Engineer: A phenylalanine on a helix, with a second one beside it and acidic residues nearby, marks this site on a nucleotidyltransferase domain-containing protein from Chloroflexota. The binder is a nanobody, numbered sequentially rather than by an antibody scheme.

The target is: MLRKLIRRMAQALKPEKIILFGSYASGEPTPDSDIDLLVVMETSAPPAERYLTVSRLLRPRPFPVDIIVKTPEEIHQALSQGDFFIRELFDEGLTLYEQER

The starting nanobody is: QVQLVESGGGLVQAGGSLRLSCAASERSRRIIAMGWFRQAPGKEREFVAAISRSGRSTDYADSVKGRFTISRDNNKNTISLQMNSLKPEDTAVYYCAARTPDSVGPPREGYPHWGQGTQVTVSS

Here is the predicted structure of the unmutated complex.
């Protein structure tokens, strides 16, 4: 189920990375937990509009999933500035897809 | 859509303690961090403390380190700020604030959602 979604997202979005984070990555999900994914990709869309593009790939939605989209530059800046949300995500996350260089 | 409600403000003597609370609305499912800011009369609003949704990461302004402790309770939609060893300089309106995944900007500045504030007054 998740593997198919990741493959579909990788093909459609051409992301640099897709990272699983949150309770499913730490191994402590609850029955009400969503699967949390970070998609790292180039985009010119404002943050508020990025979800709309990805949401089309989630129809029909196979399971409760929550998507965050960030650019590589936004990730670099967040880490250099000590952003603890991004730091926790990378420390505890599991890379599910990574583009070859 | 994100609604934040502060409580716990009041009047206290220097050296005393107060505990602030902030509850986020039930519909605030996408909060990734919550924190506290304060604004004294005639001054700009300044960062005080923040905590990640997991509760594992905290950030404190230098002026409050060692005196204030931010925490999340079990439901993760409520945060508290324990304020000890209060000084007259801590007098301000304290605002609860939240980040969501679409927030942008530096970690201490990217808080688009705010409560109405609660007054803390520390007398000499």
């Amino acid at each position: 189920m998740l593997r198919k979604l990741i493959r579909r997202m990788a093909q459609a979005l051409k992301p640099e990375k897709i990272i699983l984070f949150g309770s499913y990555a730490s191994g402590e999900p609850t029955p009400d937990s969503d699967i949390d994914l970070l998609v790292v990709m180039e985009t010119s869309a404002p943050p508020a509009e990025r979800y709309l593009t990805v949401s089309r790939l989630l129809r029909p939605r196979p399971f409760p999933v929550d998507i965050i989209v960030k650019t590589p530059e936004e990730i670099h800046q967040a880490l250099s500035q000590g952003d603890f949300f991004i730091r926790e995500l990378f420390d505890e996350g599991l890379t599910l897809y990574e583009q070859e260089r | 859509q994100v609604q934040l409600v502060e409580s716990g403000g009041g009047l206290v003597q220097a050296g005393g303690s107060l505990r602030l609370s902030c509850a986020a609305s039930e519909r605030s499912r996408r909060i990734i961090a919550m924190g506290w800011f304060r604004q004294a009369p005639g001054k700009e609003r300044e960062f005080v403390a923040a905590i990640s949704r997991s509760g594992r990461s905290t950030d404190y302004a230098d002026s409050v380190k060692g005196r204030f402790t931010i925490s999340r309770d079990n439901n993760k939609n409520t945060i508290s700020l324990q304020m000890n060893s209060l000084k007259p300089e801590d007098t301000a309106v304290y605002y609860c604030a939240a980040r969501t995944p679409d927030s942008v900007g530096p970690p201490r500045e990217g808080y688009p959602h705010w409560g109405q504030g609660t007054q803390v007054t520390v007398s000499s």

Analyst: Every structure and every change in binding here is computed, not measured.

Engineer: In the binder's CDR1, I32 rests against target F85. What does I to P at position 32 do to affinity?

Analyst: Predicted affinity holds. Proline still meets F85. New salt bridges to target D34 and D36 may offset lost packing on target F84 and P47. The start remains the working design.

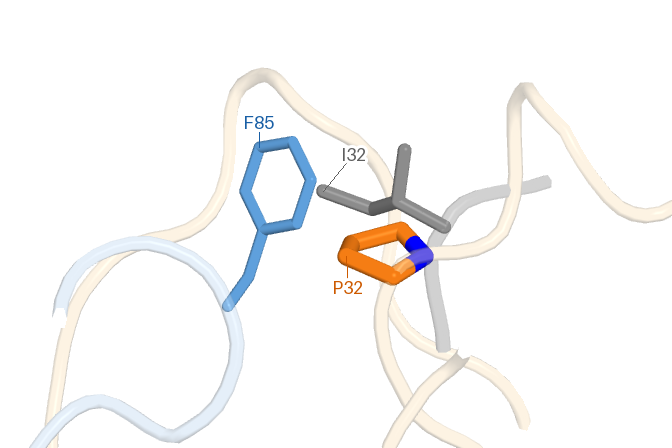
I to P at position 32, with the old side chain gray, the new one orange and target F85 blue. Only one of the repeated predictions is pictured each time, with dashes for its possible hydrogen bonds; some don't hold up in repeat predictions, and the text doesn't count them.

Engineer: S57 in CDR2 touches target F84 and hydrogen-bonds to E88. Suppose S to K at position 57 is introduced?

Analyst: Little change is expected, so it is not kept. Lysine loses the hydrogen bonds but lies along target F84, R87 and E88 and pairs with D91, probably an even trade.

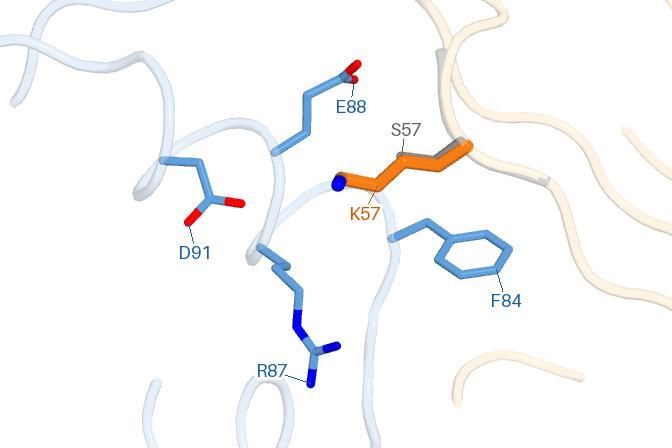
S to K at position 57, with target F84, R87, E88 and D91.

Engineer: R99 in CDR3 forms a salt bridge with target D83. Would R to F at position 99 bind better or worse?

Analyst: Far worse, by prediction. No reliable pose emerges, but leaving that carboxylate without its positive partner is a plausible cause.

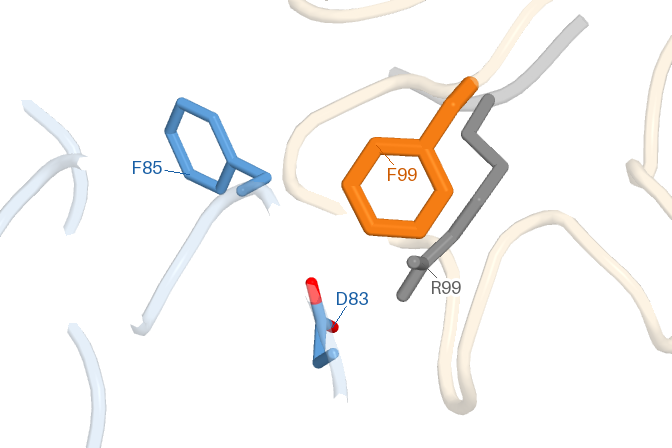
R to F at position 99, with target D83 and F85.

Engineer: S52 in CDR2 contacts target F84 and hydrogen-bonds to E88. Does S to F at position 52 reduce affinity?

Analyst: Yes, predicted affinity falls sharply. The variant's placement is uncertain; the ring may be too bulky, and it cannot supply serine's hydrogen bond.

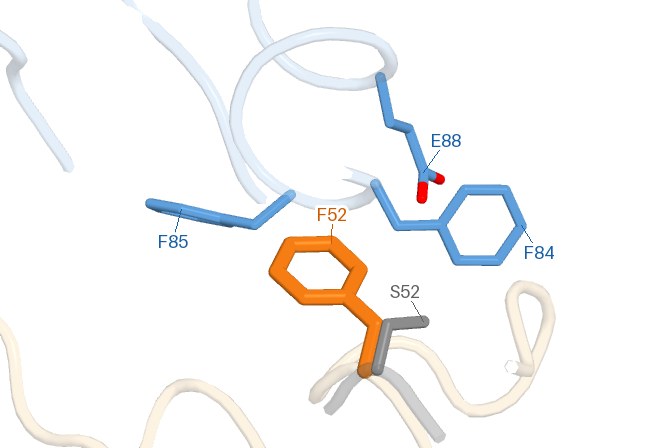
S to F at position 52, with target F84, F85 and E88.

Engineer: At that same serine, is S to Y at position 52 neutral?

Analyst: No, it is predicted to be detrimental, again without a dependable pose. Tyrosine has a hydroxyl, but probably holds it too far out to stand in for serine's.

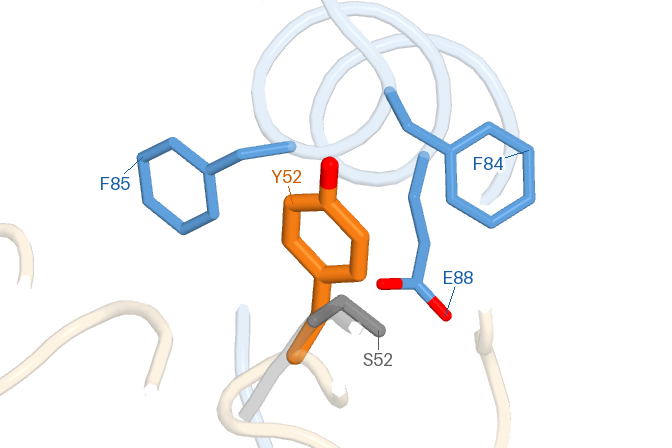
S to Y at position 52, with target F84, F85 and E88.

Engineer: T58 in CDR2 only grazes target F84. What does T to I at position 58 do?

Analyst: It leaves modelled affinity alone. Isoleucine is equally peripheral, which may explain why, though binder A50 loses contact with F84. Threonine stays.

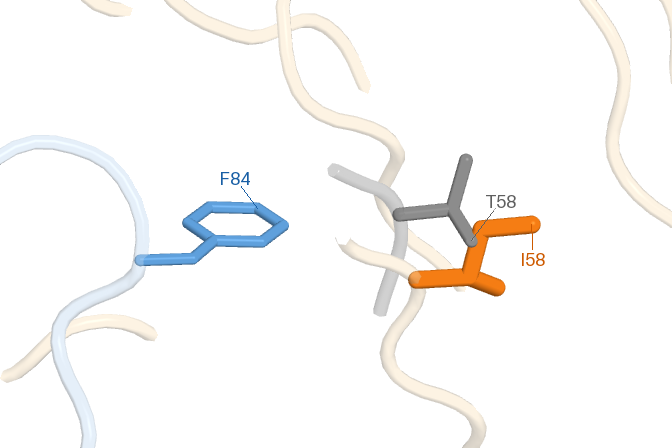
T to I at position 58, with target F84.

Engineer: A33 in CDR1 sits against target F84. What would happen with A to R at position 33?

Analyst: Binding is expected to weaken greatly. No convincing complex forms, and I infer that a long, charged side chain cannot fit where a methyl meets the ring.

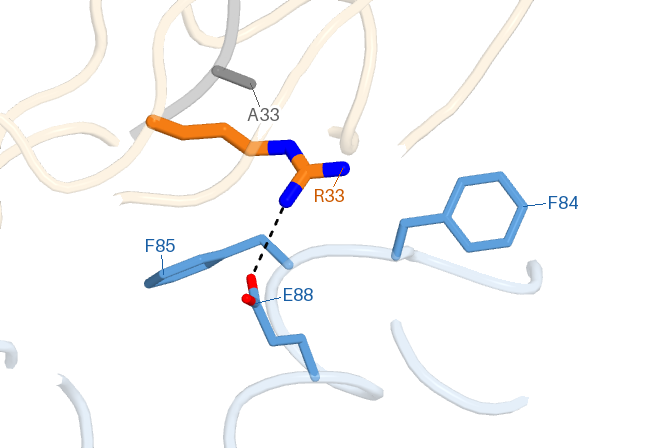
A to R at position 33, with target F84, F85 and E88.

Engineer: D102 in CDR3 brushes target P47. Is D to S at position 102 better or worse than the working design?

Analyst: Neither, as computed, so aspartate stays. Serine finds no lasting partner, and there is apparently little to lose.

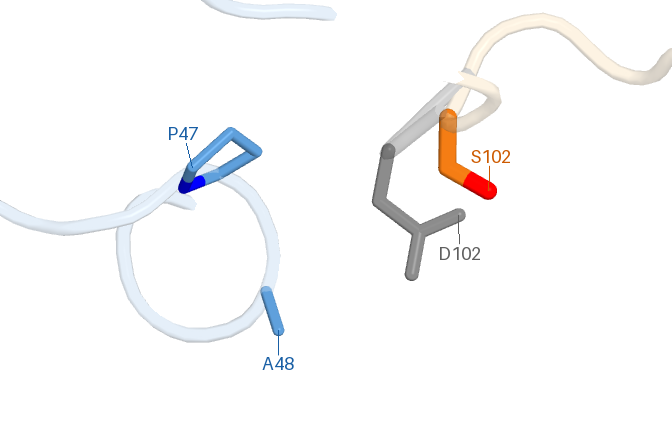
D to S at position 102, with target P47 and A48.

Engineer: P107 in CDR3 leans on target Q81 and D83. Does P to G at position 107 reduce affinity?

Analyst: No, predicted affinity increases, and this becomes the working design. Glycine has no stable contact, but binder P106 now meets target D83 and binder R53 pairs with target D36. Binder S52 and V104 lose their packing. A more flexible loop may settle better overall.

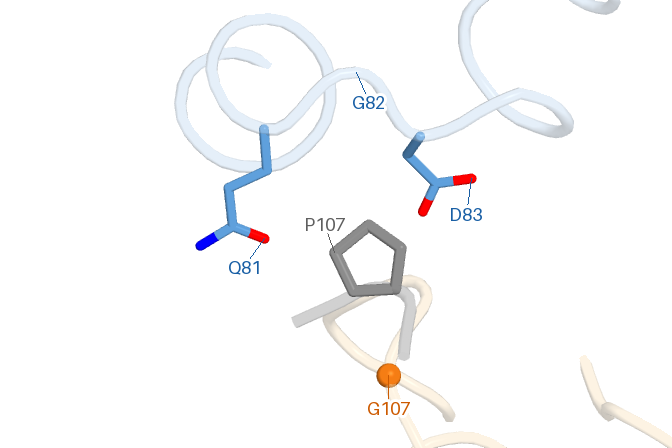
P to G at position 107, with target Q81, G82 and D83.

Engineer: I51 in CDR2 hardly reaches target F84. Is I to T at position 51 neutral?

Analyst: No, modelled binding suffers, so isoleucine stays. Threonine is just as marginal, while binder S52 regains target F84 and binder S57 loses packing on target E88. Isoleucine may support the loop from the nanobody's hydrophobic core.

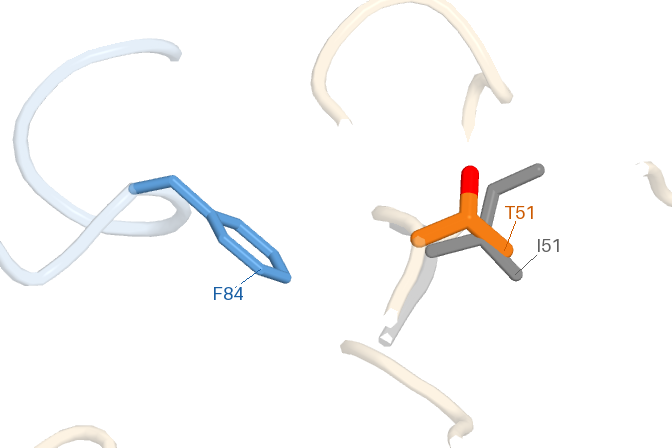
I to T at position 51, with target F84.

Engineer: Back at binder A33, against target F84, what does A to P at position 33 do?

Analyst: It greatly reduces predicted affinity and leaves no trustworthy pose. Proline lacks a backbone NH and may distort the strand. Together with arginine, it suggests a position intolerant of altered shape.

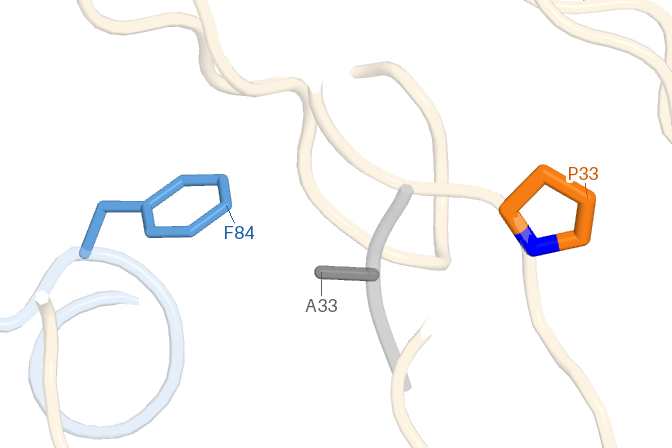
A to P at position 33, laid onto the earlier design's pose, with target F84.

Engineer: Binder S52 now only hydrogen-bonds to target E88. Suppose S to T at position 52 is introduced?

Analyst: Binding is expected to improve, and the swap joins the working design. Threonine keeps the bond and packs against target F84, F85 and E88. Its extra methyl probably fills a space too small for the aromatic rings.

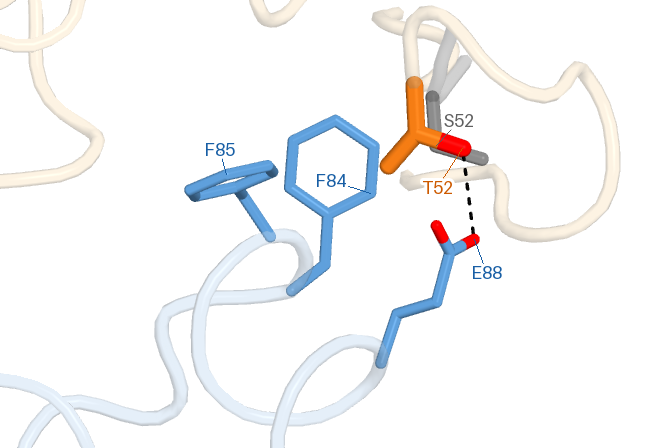
S to T at position 52, with target F84, F85 and E88.

Engineer: Binder S57 lies against target E88, with backbone and side-chain hydrogen bonds. Would S to Q at position 57 bind better or worse?

Analyst: Worse, in the prediction, so serine stays. Glutamine touches E88 but loses both bonds, apparently without the compensation that lysine's salt bridge offers.

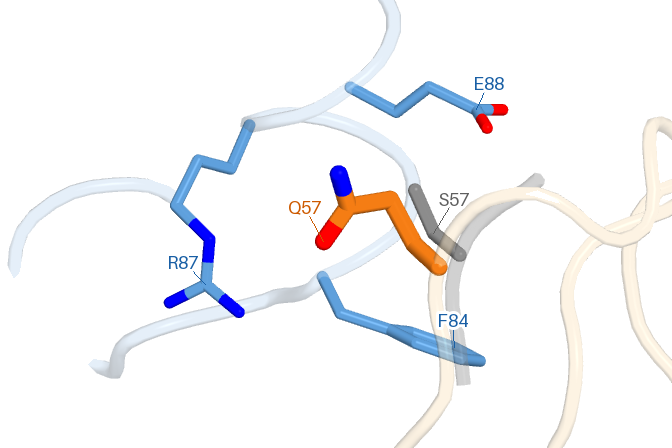
S to Q at position 57, with target F84, R87 and E88.

Engineer: P112 in CDR3 has no consistent target contact. Does P to D at position 112 reduce affinity?

Analyst: No, computed affinity rises, and the swap is carried forward. Aspartate also stays off the target. Binder V104 regains target P47 and binder G107 makes a backbone hydrogen bond to target D83, while binder P101 and S103 lose theirs to target K70. The benefit seems indirect, perhaps through loop shape.

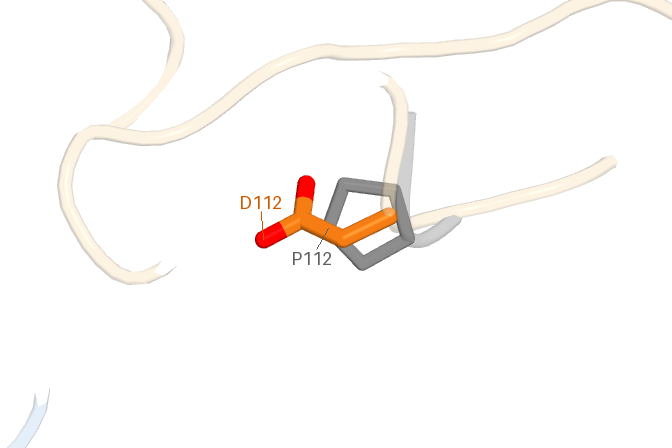
P to D at position 112, with no target residue near enough to draw.

Engineer: G105 in CDR3 also lacks a regular target partner. Is G to F at position 105 neutral?

Analyst: Yes, neutral as modelled, and not adopted. The ring finds no lasting contact, so presumably adds nothing.

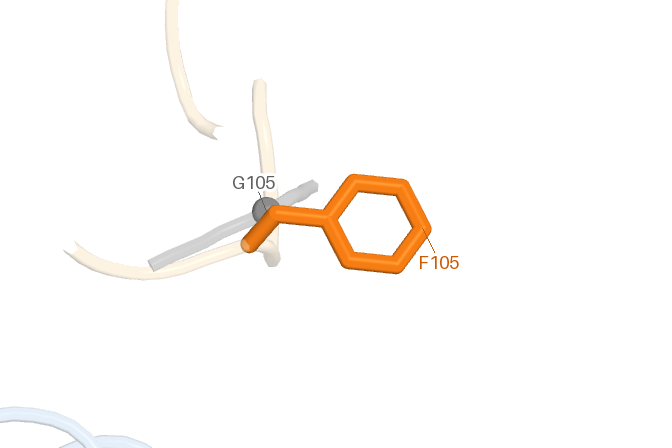
G to F at position 105, with no target residue near enough to draw.

Engineer: P101 in CDR3 rests on target I68. What does P to A at position 101 do?

Analyst: Predicted affinity is about the same, so proline stays. Alanine still reaches I68, which may suffice. Binder R30 gains contacts with target Y51, D66 and I67, while binder D102 loses target A48.

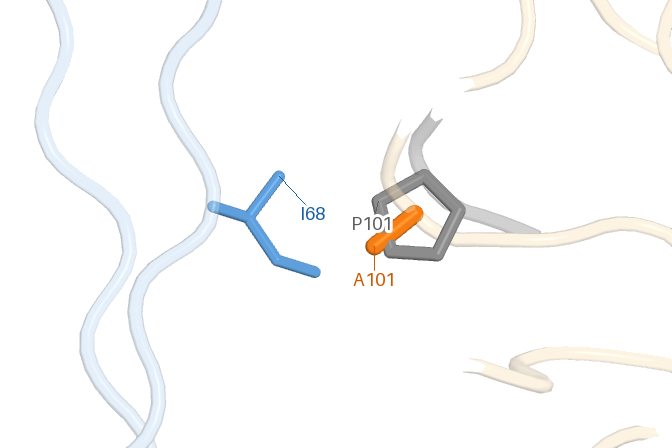
P to A at position 101, with target I68.

Engineer: E109 in CDR3 has no firm contact with the target. Suppose E to G at position 109 is made?

Analyst: Little change in binding is expected. Glycine makes none either, suggesting the side chain matters little. The working design stands.

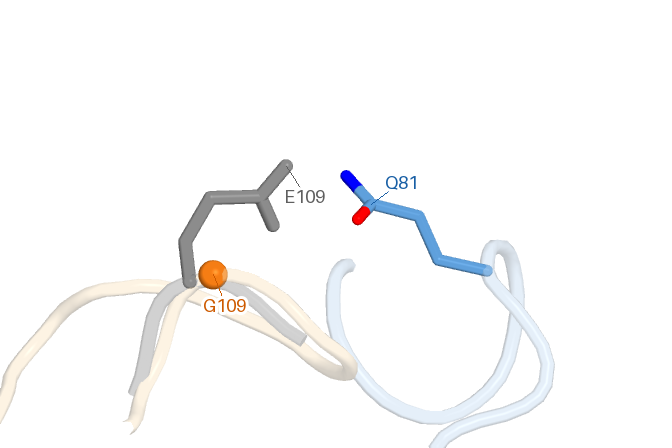
E to G at position 109, with target Q81.

Engineer: R29 in CDR1 lies against target D34 in a salt bridge. Is R to Q at position 29 better or worse?

Analyst: Neither, by prediction, so arginine stays. Glutamine lets go, and binder V104 loses target P47. Binder R30 may compensate by pairing with target D66 and hydrogen-bonding to the backbone of target I67.

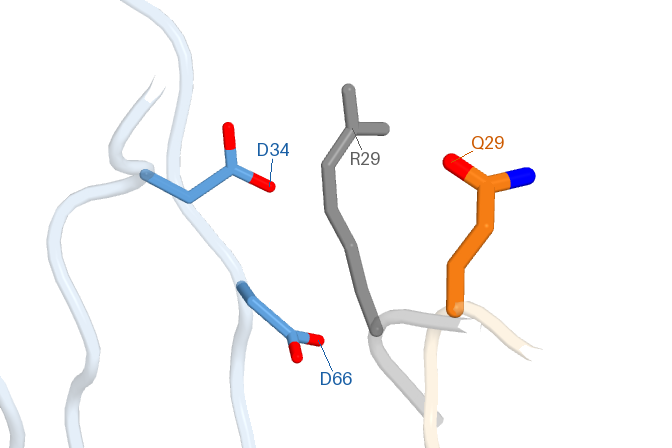
R to Q at position 29, with target D34 and D66.

Engineer: Binder T52 nestles against target F84, F85 and E88, hydrogen-bonding to the glutamate. Does T to E at position 52 reduce affinity?

Analyst: Yes, predicted affinity drops steeply. The pose is unresolved, but a longer, acidic side chain would probably crowd the rings and repel E88.

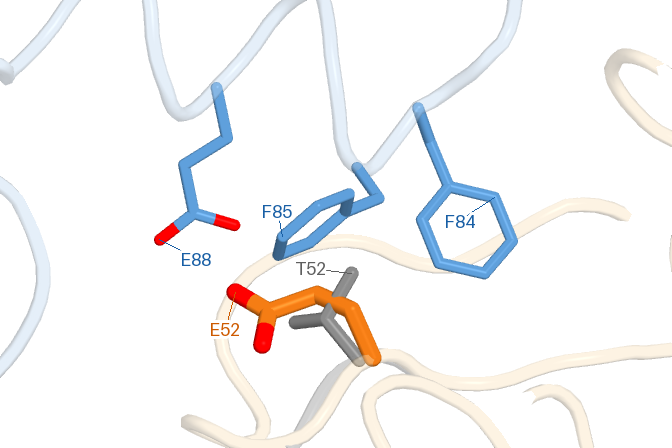
T to E at position 52, with target F84, F85 and E88.

Engineer: Which design is best overall?

Analyst: The one combining P to G at position 107, S to T at position 52 and P to D at position 112. It is predicted to bind far better than the start, with a confidently modelled interface.

Its sequence is: QVQLVESGGGLVQAGGSLRLSCAASERSRRIIAMGWFRQAPGKEREFVAAITRSGRSTDYADSVKGRFTISRDNNKNTISLQMNSLKPEDTAVYYCAARTPDSVGPGREGYDHWGQGTQVTVSS

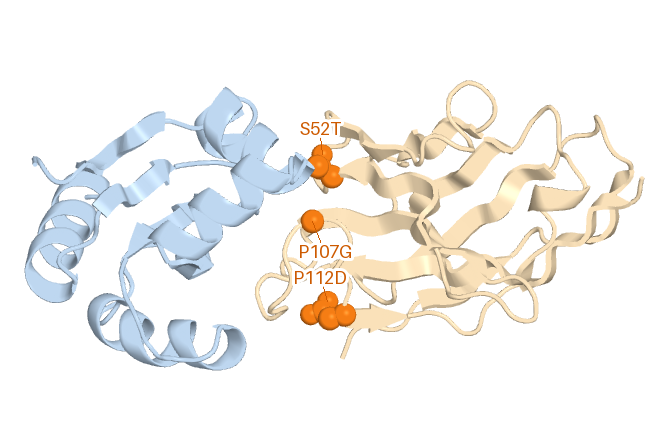
The final complex, with the target pale blue, the binder pale orange and side chains that differ from the start as orange spheres.

Engineer: What does this target want from a binder?

Analyst: The predictions favor compact side chains around target F84 and F85: alanine at binder position 33 and threonine at 52, alongside binder I32, A50 and D59. They favor small hydroxyl residues for target E88, supplied by binder T52, S54 and S57. Arginines meet the surrounding acids, notably binder R99 at target D83. Binder R53 and R56 pair with target D36 and E92, though no swap tests them, and binder R29 appears replaceable.

In CDR3, glycine at 107 and aspartate at 112 are favored over proline, probably for how they let the loop sit. The predictions argue against aromatic rings or glutamate at binder position 52, arginine or proline at 33, phenylalanine at 99, glutamine at 57 and threonine at 51.